# An antibody Fv against Burkholderia ribosomal protein S14

The surface this antibody covers on Burkholderia ribosomal protein S14 has two parts: a strand near the N-terminus, whose backbone is open to hydrogen bonding, and a largely hydrophobic patch formed by loops. Every structure and outcome discussed here comes from computational prediction, and none has been measured.

Target sequence: MNAHVQVLERSERLLVVRWVEPGRAHFGEQHWKPGRARHPGVCVLSGVQIAYGDEVFRPSGRPTPRNARAMILAVALDGADRARGSGA

Starting Fv: VH: EVQLVESGGGLVQPGGSLRLSCAASGFTFLFYPMNWVRQAPGKGLEWVGEIELLKDSYTTHYAESVKGRFTISRDDSKNSLYLQMNSLKTEDTAVYYCARLPNKNIIVRGQYRKDKPWGQGTTVTVSS VL: DIVMTQTPLSLSVTPGQPASISCKSSQSFVDSDEITLINWVLQKPGQSPQRLIYEVSNRYSGVPDRFSGSGSGTDFTLKISRVEAEDVGVYYCMQSLDLVTFGQGTKLEIK

Here is the predicted structure of the unmutated complex.
């Protein structure tokens, strides 16, 4: 993968992602939404394999972005990122 | 709650070896680069090294003082970070901390009230 | 190598008075990012380090608002508006943009 990926903001329903792919795409604050993987692939943040049907975040917006097939695995939220009742 | 717990410290002779472990919990370990930081008795904090993510082929970086002697590794399936220390010297005597430091790959804003992104430390003593 | 230089190295403050700690970097490197990865940590006596400030000026949750960070370029400052007894310890600035470098530390004591 030749894109530099930064997660700027994270919640259950939204990632704000900065994406820099030299010569191809540049998003300063791209919104990614939750969903399920529609194909196998690789998590662009960690490099972990994604199976069909895994919970992921995907780029959103119109027109369809060049990185629309990118996925970040939607694993259990970090305790620090949760806003509701998770700080036991 | 983010927690990091170091273990494996002890007394060792110069030239010896020791392996430190760090158990992580309360966050998605595989998303974060991880660091070792040490503190010699009565001295300041000294960065030892870092290990990056699977997407970066687990690339490691080291302070010059330990390069060639120390090896950092991680096991994402066990949420664990390791430090293999070889050819130990008396100047390696320190408390060793496992740490999740701020980094350019993940800039997460939110409440960190119960997070402990530094461990309690494990003591390594290198002496004859 | 980015060198982080703190001044003063030791600071003795009457409770309720302000304190100010300077941190100067040998260079400020913000690659194609706009984020300045200058951070502050506090190590209280007998404890492991704890985080205070990230990205120059942002307080971590639970850090009292009497702590504030500022700066740009190569010059950064941590200020404590009213020092309390619980604030004693060693304060480190650190950069995490190009590897990681800590300042020497500033020991804060109560007069």

Binder residues are marked HC or LC for the heavy or light chain, and unmarked residues belong to the target. Numbering is sequential along each chain.

At the start, CDR-H3 lies along the strand, making backbone hydrogen bonds to Gln6 and Val7. CDR-H1 and CDR-H2 cover the loops around Leu45, Ser46 and Val75. Each variant is built on the best design so far, the incumbent, and compared with it.

## CDR-H3 along the strand

The first variant pairs HC R109T with LC Y60A and ranks far worse than the start. HC Arg109 only grazes Leu8, and LC Tyr60, in CDR-L2, has no consistent contact, yet without them the Fv cannot be placed reliably on the target. The contacts do not explain so large a loss.

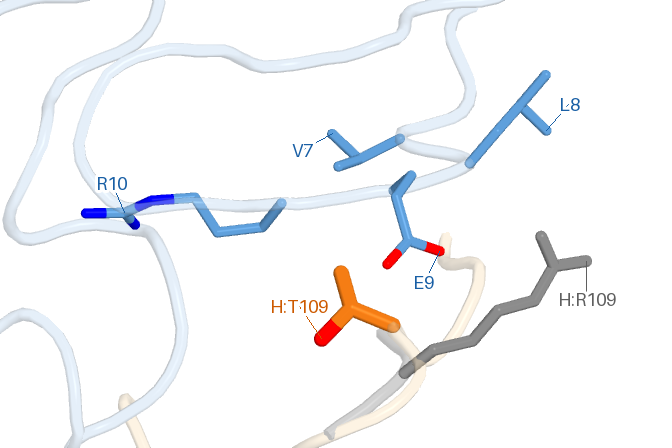
HC R109T beside Val7, Leu8, Glu9 and Arg10, with the old side chain gray, the new one orange and target residues blue. Only one of the repeated predictions is pictured each time, with dashes for its possible hydrogen bonds; the description keeps to bonds found in a majority of the models.

HC E52K with HC V108I ranks higher and becomes the incumbent. HC Val108 brushes only Val7, whereas isoleucine, one carbon larger, also makes light contact with Leu8, Arg10 and Ala80. HC position 52 reverses its charge without engaging the target in either form. Elsewhere, HC Arg109 gains a salt bridge to Glu9 and the LC Asp33 backbone a hydrogen bond to Arg18, while HC Leu54 loses its backbone bond to Ser46. The interface seems to resettle, and either mutation could be responsible.

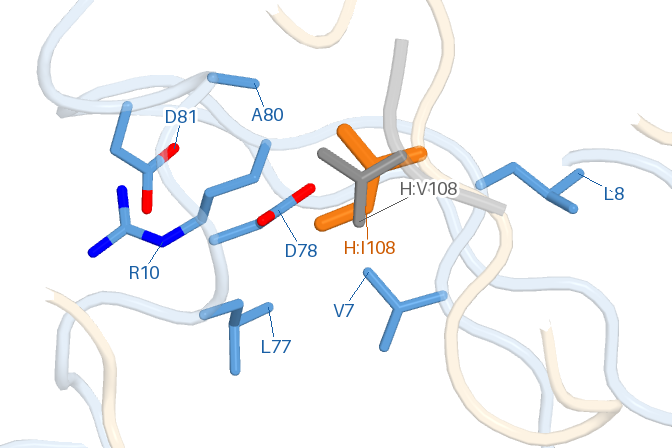
HC V108I among target residues including Val7, Leu8, Arg10 and Ala80.

## The loop patch and the flanks of the strand

HC F31R with LC S32E is a far poorer predicted binder. In the incumbent, HC Phe31 nestles among Cys43, Leu45, Ser46, Val75 and Leu77, while LC Ser32 just reaches Arg18. The variant has no dependable binding mode. Putting a charge into that greasy hollow is the likelier cause, though the mutations are not separated.

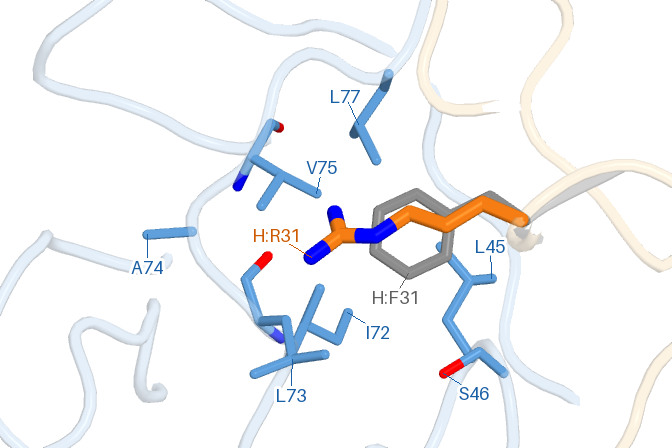
HC F31R overlaid on the incumbent's pose, near Leu45, Ser46, Val75 and Leu77.

Combining HC L54I and HC R109H gives a variant that ranks far lower, with no well-defined complex. HC Leu54 rests against Gly47 and Val48. HC Arg109 by now pairs its backbone with Leu8 and forms salt bridges to Glu9 and Glu29. Histidine, shorter and mostly neutral, would struggle to keep those bridges, although the change in CDR-H2 may also contribute.

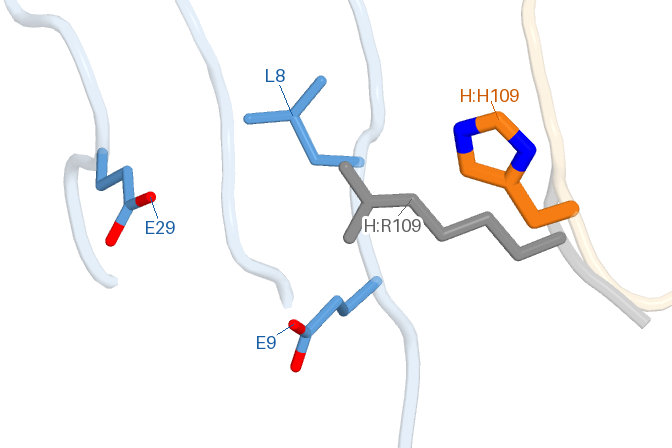
HC R109H with Leu8, Glu9 and Glu29.

HC L30S with LC I35Y is a better predicted binder, and both mutations carry forward. LC Ile35 contacts Gln6 alone, but the tyrosine spreads across Gln6, Leu8 and Arg18 and hydrogen bonds to that arginine, which loses its bond to LC Asp33. Meanwhile, HC Ser30 trades the leucine's packing against Val48 for glancing contact with Ser46 and Val48. The broader aromatic surface plausibly supplies the gain, but the serine may share in it.

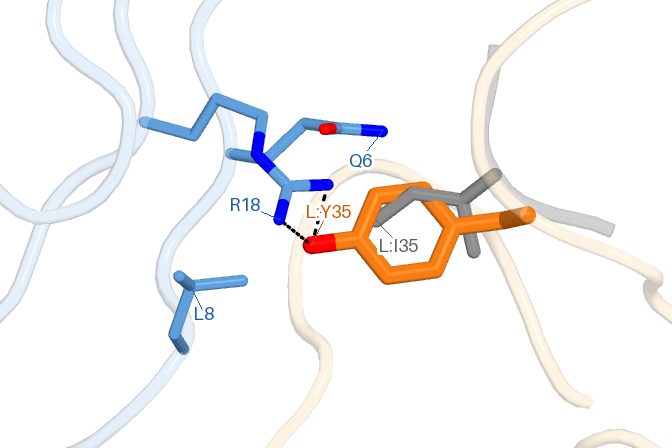
LC I35Y with Gln6, Leu8 and Arg18.

## CDR-H3 and CDR-L1 around the strand

With HC N105K and HC I107Y, predicted affinity is far lower. Both original residues pair their backbones with Val7, and the variant finds no convincing position on the target. Backbone bonds can in principle survive a substitution, so the inference is that one or both new side chains disturb the loop shape that presents them.

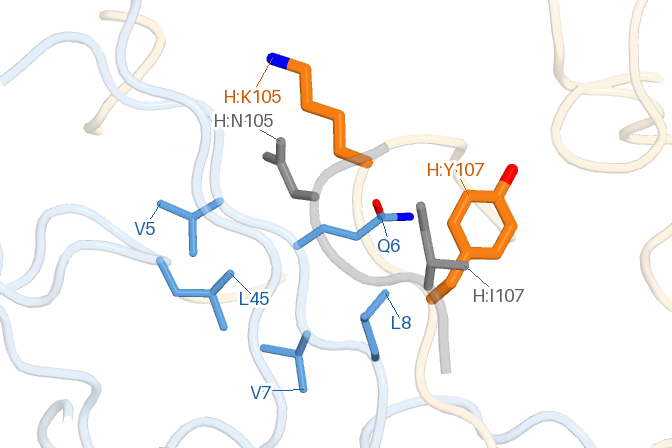
HC I107Y and HC N105K beside Val5 to Leu8 and Leu45.

HC L54I returns alongside LC Y35F, and this variant ranks better, taking over as incumbent. HC Ile54 lies against Gly47 just as the leucine does. LC Phe35 keeps Gln6 and Leu8 but gives up the tyrosine's packing and hydrogen bond with Arg18, so the contacts offer no clear reason for the gain. That bond appears dispensable here, and the tolerance of HC Ile54 points to HC R109H as the trouble in their earlier pairing.

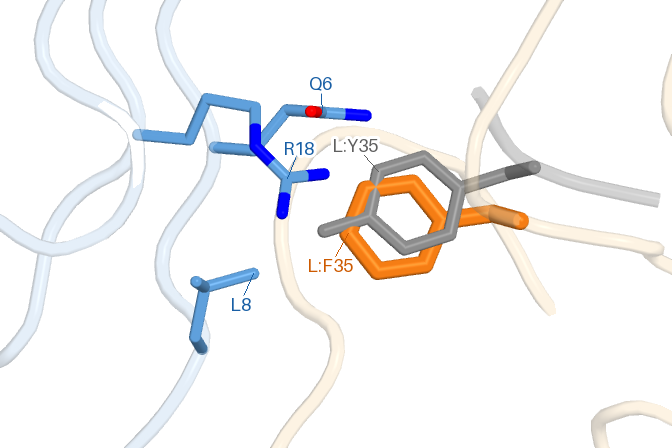
LC Y35F next to Gln6, Leu8 and Arg18.

The variant carrying HC Q111D and HC R113L ranks far worse. Neither original residue holds a steady contact with the target, yet the placement of the Fv becomes uncertain. An indirect effect is possible, through the conformation of CDR-H3 or its loss of positive charge.

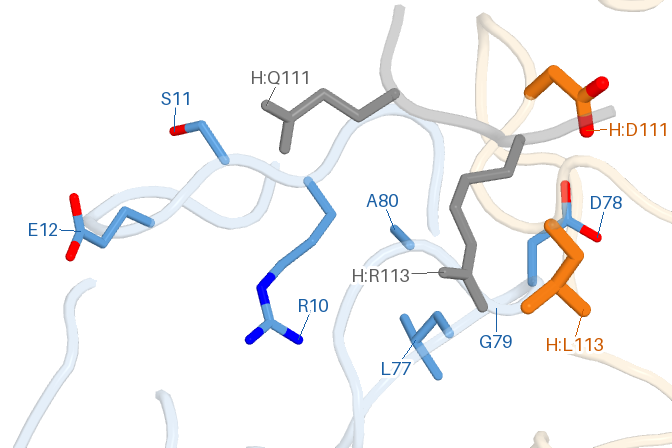
HC R113L and HC Q111D overlaid on the incumbent's pose, with Arg10 to Glu12 and Leu77 to Ala80.

HC N105H together with LC E34A makes a much poorer predicted binder. In the incumbent, HC Asn105 bonds to the Val7 backbone, and LC Glu34 lies against Arg18 in a salt bridge. The variant yields no trustworthy complex. Alanine cannot make that bridge, and histidine may unsettle the strand pairing, so either could account for the drop.

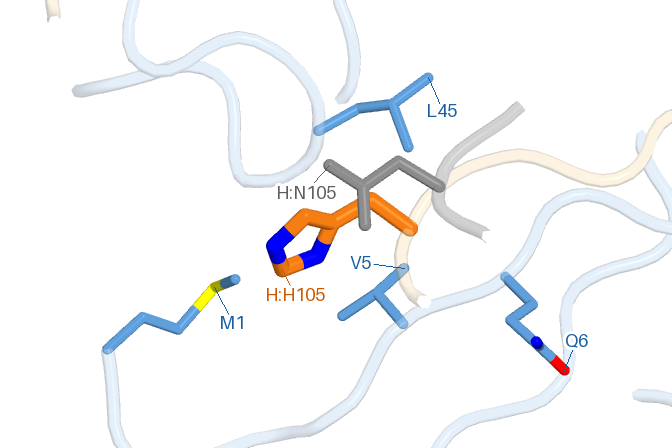
HC N105H with Met1, Val5, Gln6 and Leu45.

## The rim of the interface

Predicted affinity is far lower for HC T28M with LC E34Q, and the binding geometry is unresolved. HC Thr28 sits against Val75 and hydrogen bonds to the Ala76 backbone, a job suited to a short side chain with a hydroxyl, which methionine lacks. Glutamine keeps the shape of LC Glu34 but not its charge for Arg18. Each mutation probably costs a polar interaction.

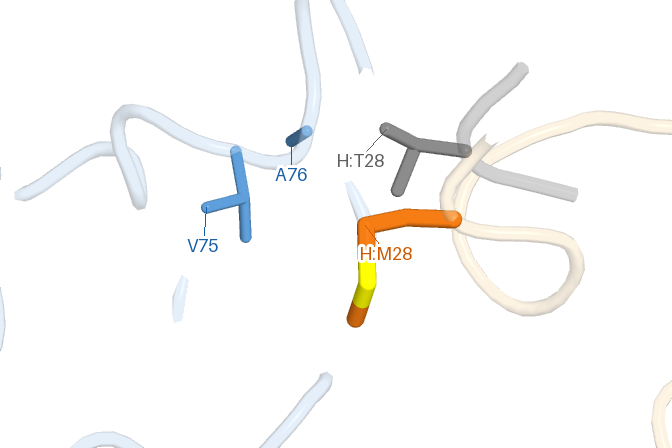
HC T28M beside Val75 and Ala76.

Next come HC Y32N and LC F35Y, which together rank far lower and leave no reliable contacts to inspect. HC Tyr32 leans on Leu77 and hydrogen bonds to the Asp78 backbone, and asparagine is probably too short to do both. LC Phe35 covers Gln6 and Leu8, as tyrosine does in an earlier incumbent, so suspicion falls mainly on the HC mutation.

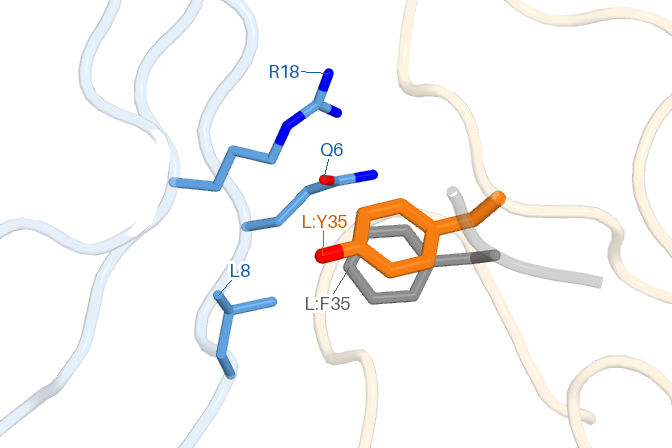
LC F35Y with Gln6, Leu8 and Arg18.

HC L53T plus HC Y112H ranks much worse. HC Leu53 only skims Leu45 and Ser46, while HC Tyr112 lies against Asp78. With smaller, more polar residues at both positions, the Fv no longer docks convincingly. Lost packing or weaker support for the loops could be the reason.

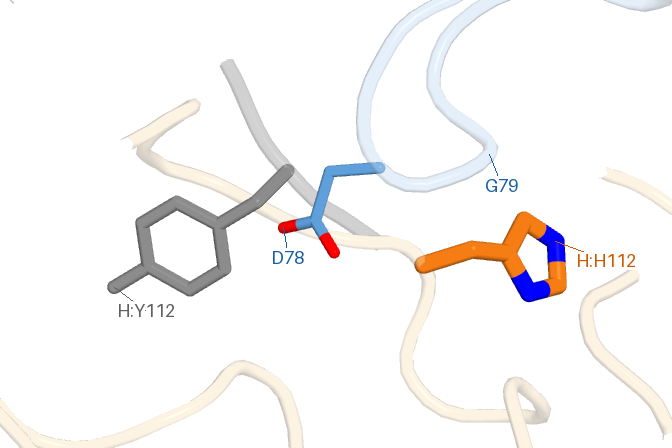
HC Y112H overlaid on the incumbent's pose, near Asp78 and Gly79.

HC Q111L with HC R113S is a far poorer predicted binder. Again no steady contact is at stake, and again the modelled complex is unreliable. Both variants at this pair of positions remove the glutamine and the arginine, which suggests that at least one matters for the loop's shape or charge.

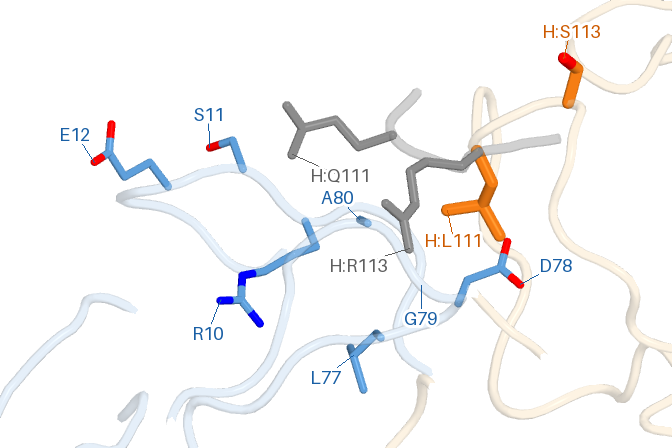
HC Q111L and HC R113S overlaid on the incumbent's pose, with Arg10 to Glu12 and Leu77 to Ala80.

## Where strand and loops meet

With HC N105D and LC F35Y, the design ranks far lower. Neither the backbone pairing of HC Asn105 with Val7 nor the ring contacts of LC Phe35 with Gln6 and Leu8 can be traced with confidence in the variant. Aspartate nearly matches asparagine in size, so bulk cannot explain all the results at this position. The loop may need the neutral amide, although it is never mutated alone.

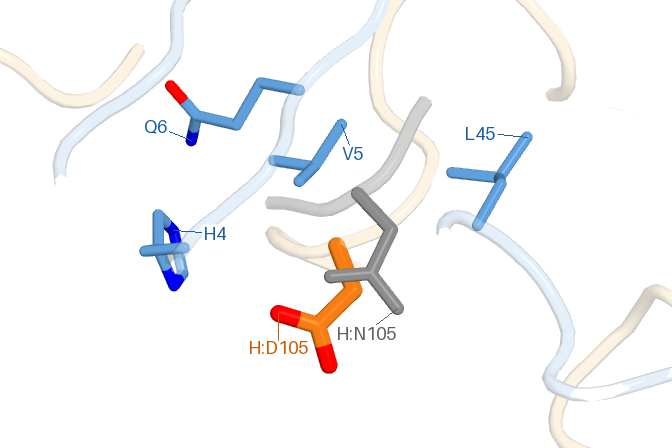
HC N105D with His4, Val5, Gln6 and Leu45.

For HC F31L with HC I106L, predicted affinity is much lower. HC Phe31 touches Cys43, Leu45, Ser46, Leu73, Val75 and Leu77, and HC Ile106 shares Leu45 and Leu77 with it. Both replacements are hydrophobic, yet no clear binding mode emerges. This patch seems to select for shape as well, whether the flat ring, the beta branch or both.

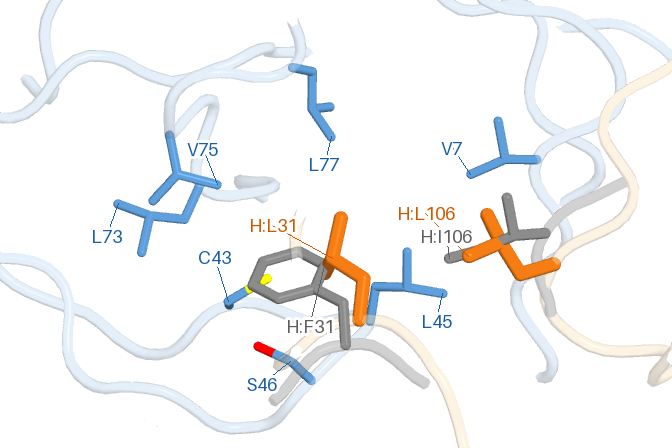
HC F31L and HC I106L among target residues including Cys43, Leu45, Leu73, Val75 and Leu77.

## The whole interface

The best design overall is the incumbent produced by HC L54I and LC Y35F. It ranks far higher than the start and has a confidently predicted interface. Relative to the start, it carries HC L30S, E52K, L54I and V108I, together with LC I35F.

Final Fv: VH: EVQLVESGGGLVQPGGSLRLSCAASGFTFSFYPMNWVRQAPGKGLEWVGEIKLIKDSYTTHYAESVKGRFTISRDDSKNSLYLQMNSLKTEDTAVYYCARLPNKNIIIRGQYRKDKPWGQGTTVTVSS VL: DIVMTQTPLSLSVTPGQPASISCKSSQSFVDSDEFTLINWVLQKPGQSPQRLIYEVSNRYSGVPDRFSGSGSGTDFTLKISRVEAEDVGVYYCMQSLDLVTFGQGTKLEIK

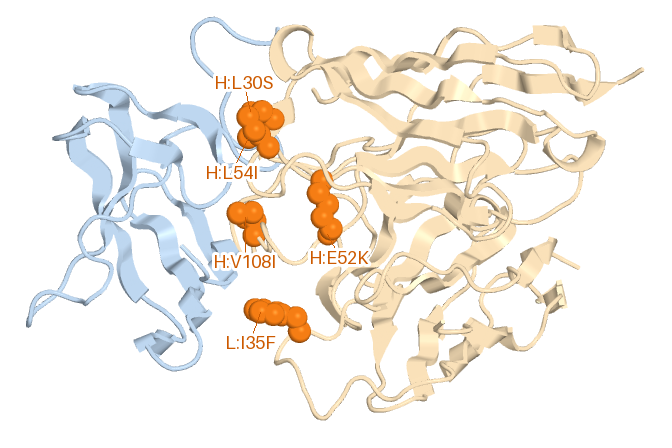
The final complex, with the target pale blue, the binder pale orange and side chains that differ from the start as orange spheres.

The predictions favor a binder that pairs with the strand and closely fits the hydrophobic loops, though paired mutations leave each individual preference an inference. Along the strand, that means HC Asn105 and HC Ile107 presenting their backbones to Val7, HC Ile108 spanning Val7 and Leu77, and an aromatic ring at LC position 35 over Gln6 and Leu8. On the loops, it means the ring of HC Phe31 and the branched HC Ile106 against Leu45 and Leu77, with the HC Lys55 backbone bonded to Ser46.

Around this core, the predictions favor hydroxyl-bearing HC Thr28 and HC Tyr32 for the target's backbone, acidic LC Glu34 for Arg18, and basic HC Arg100 and aromatic HC Tyr112 beside Asp78. They argue against adding charge to the hydrophobic patch, reshaping the side chains that fill it, replacing the strand-pairing residues or neutralizing LC Glu34. They also favor keeping HC Arg109, HC Gln111 and HC Arg113, since a CDR-H3 residue with little direct contact is not necessarily free to change.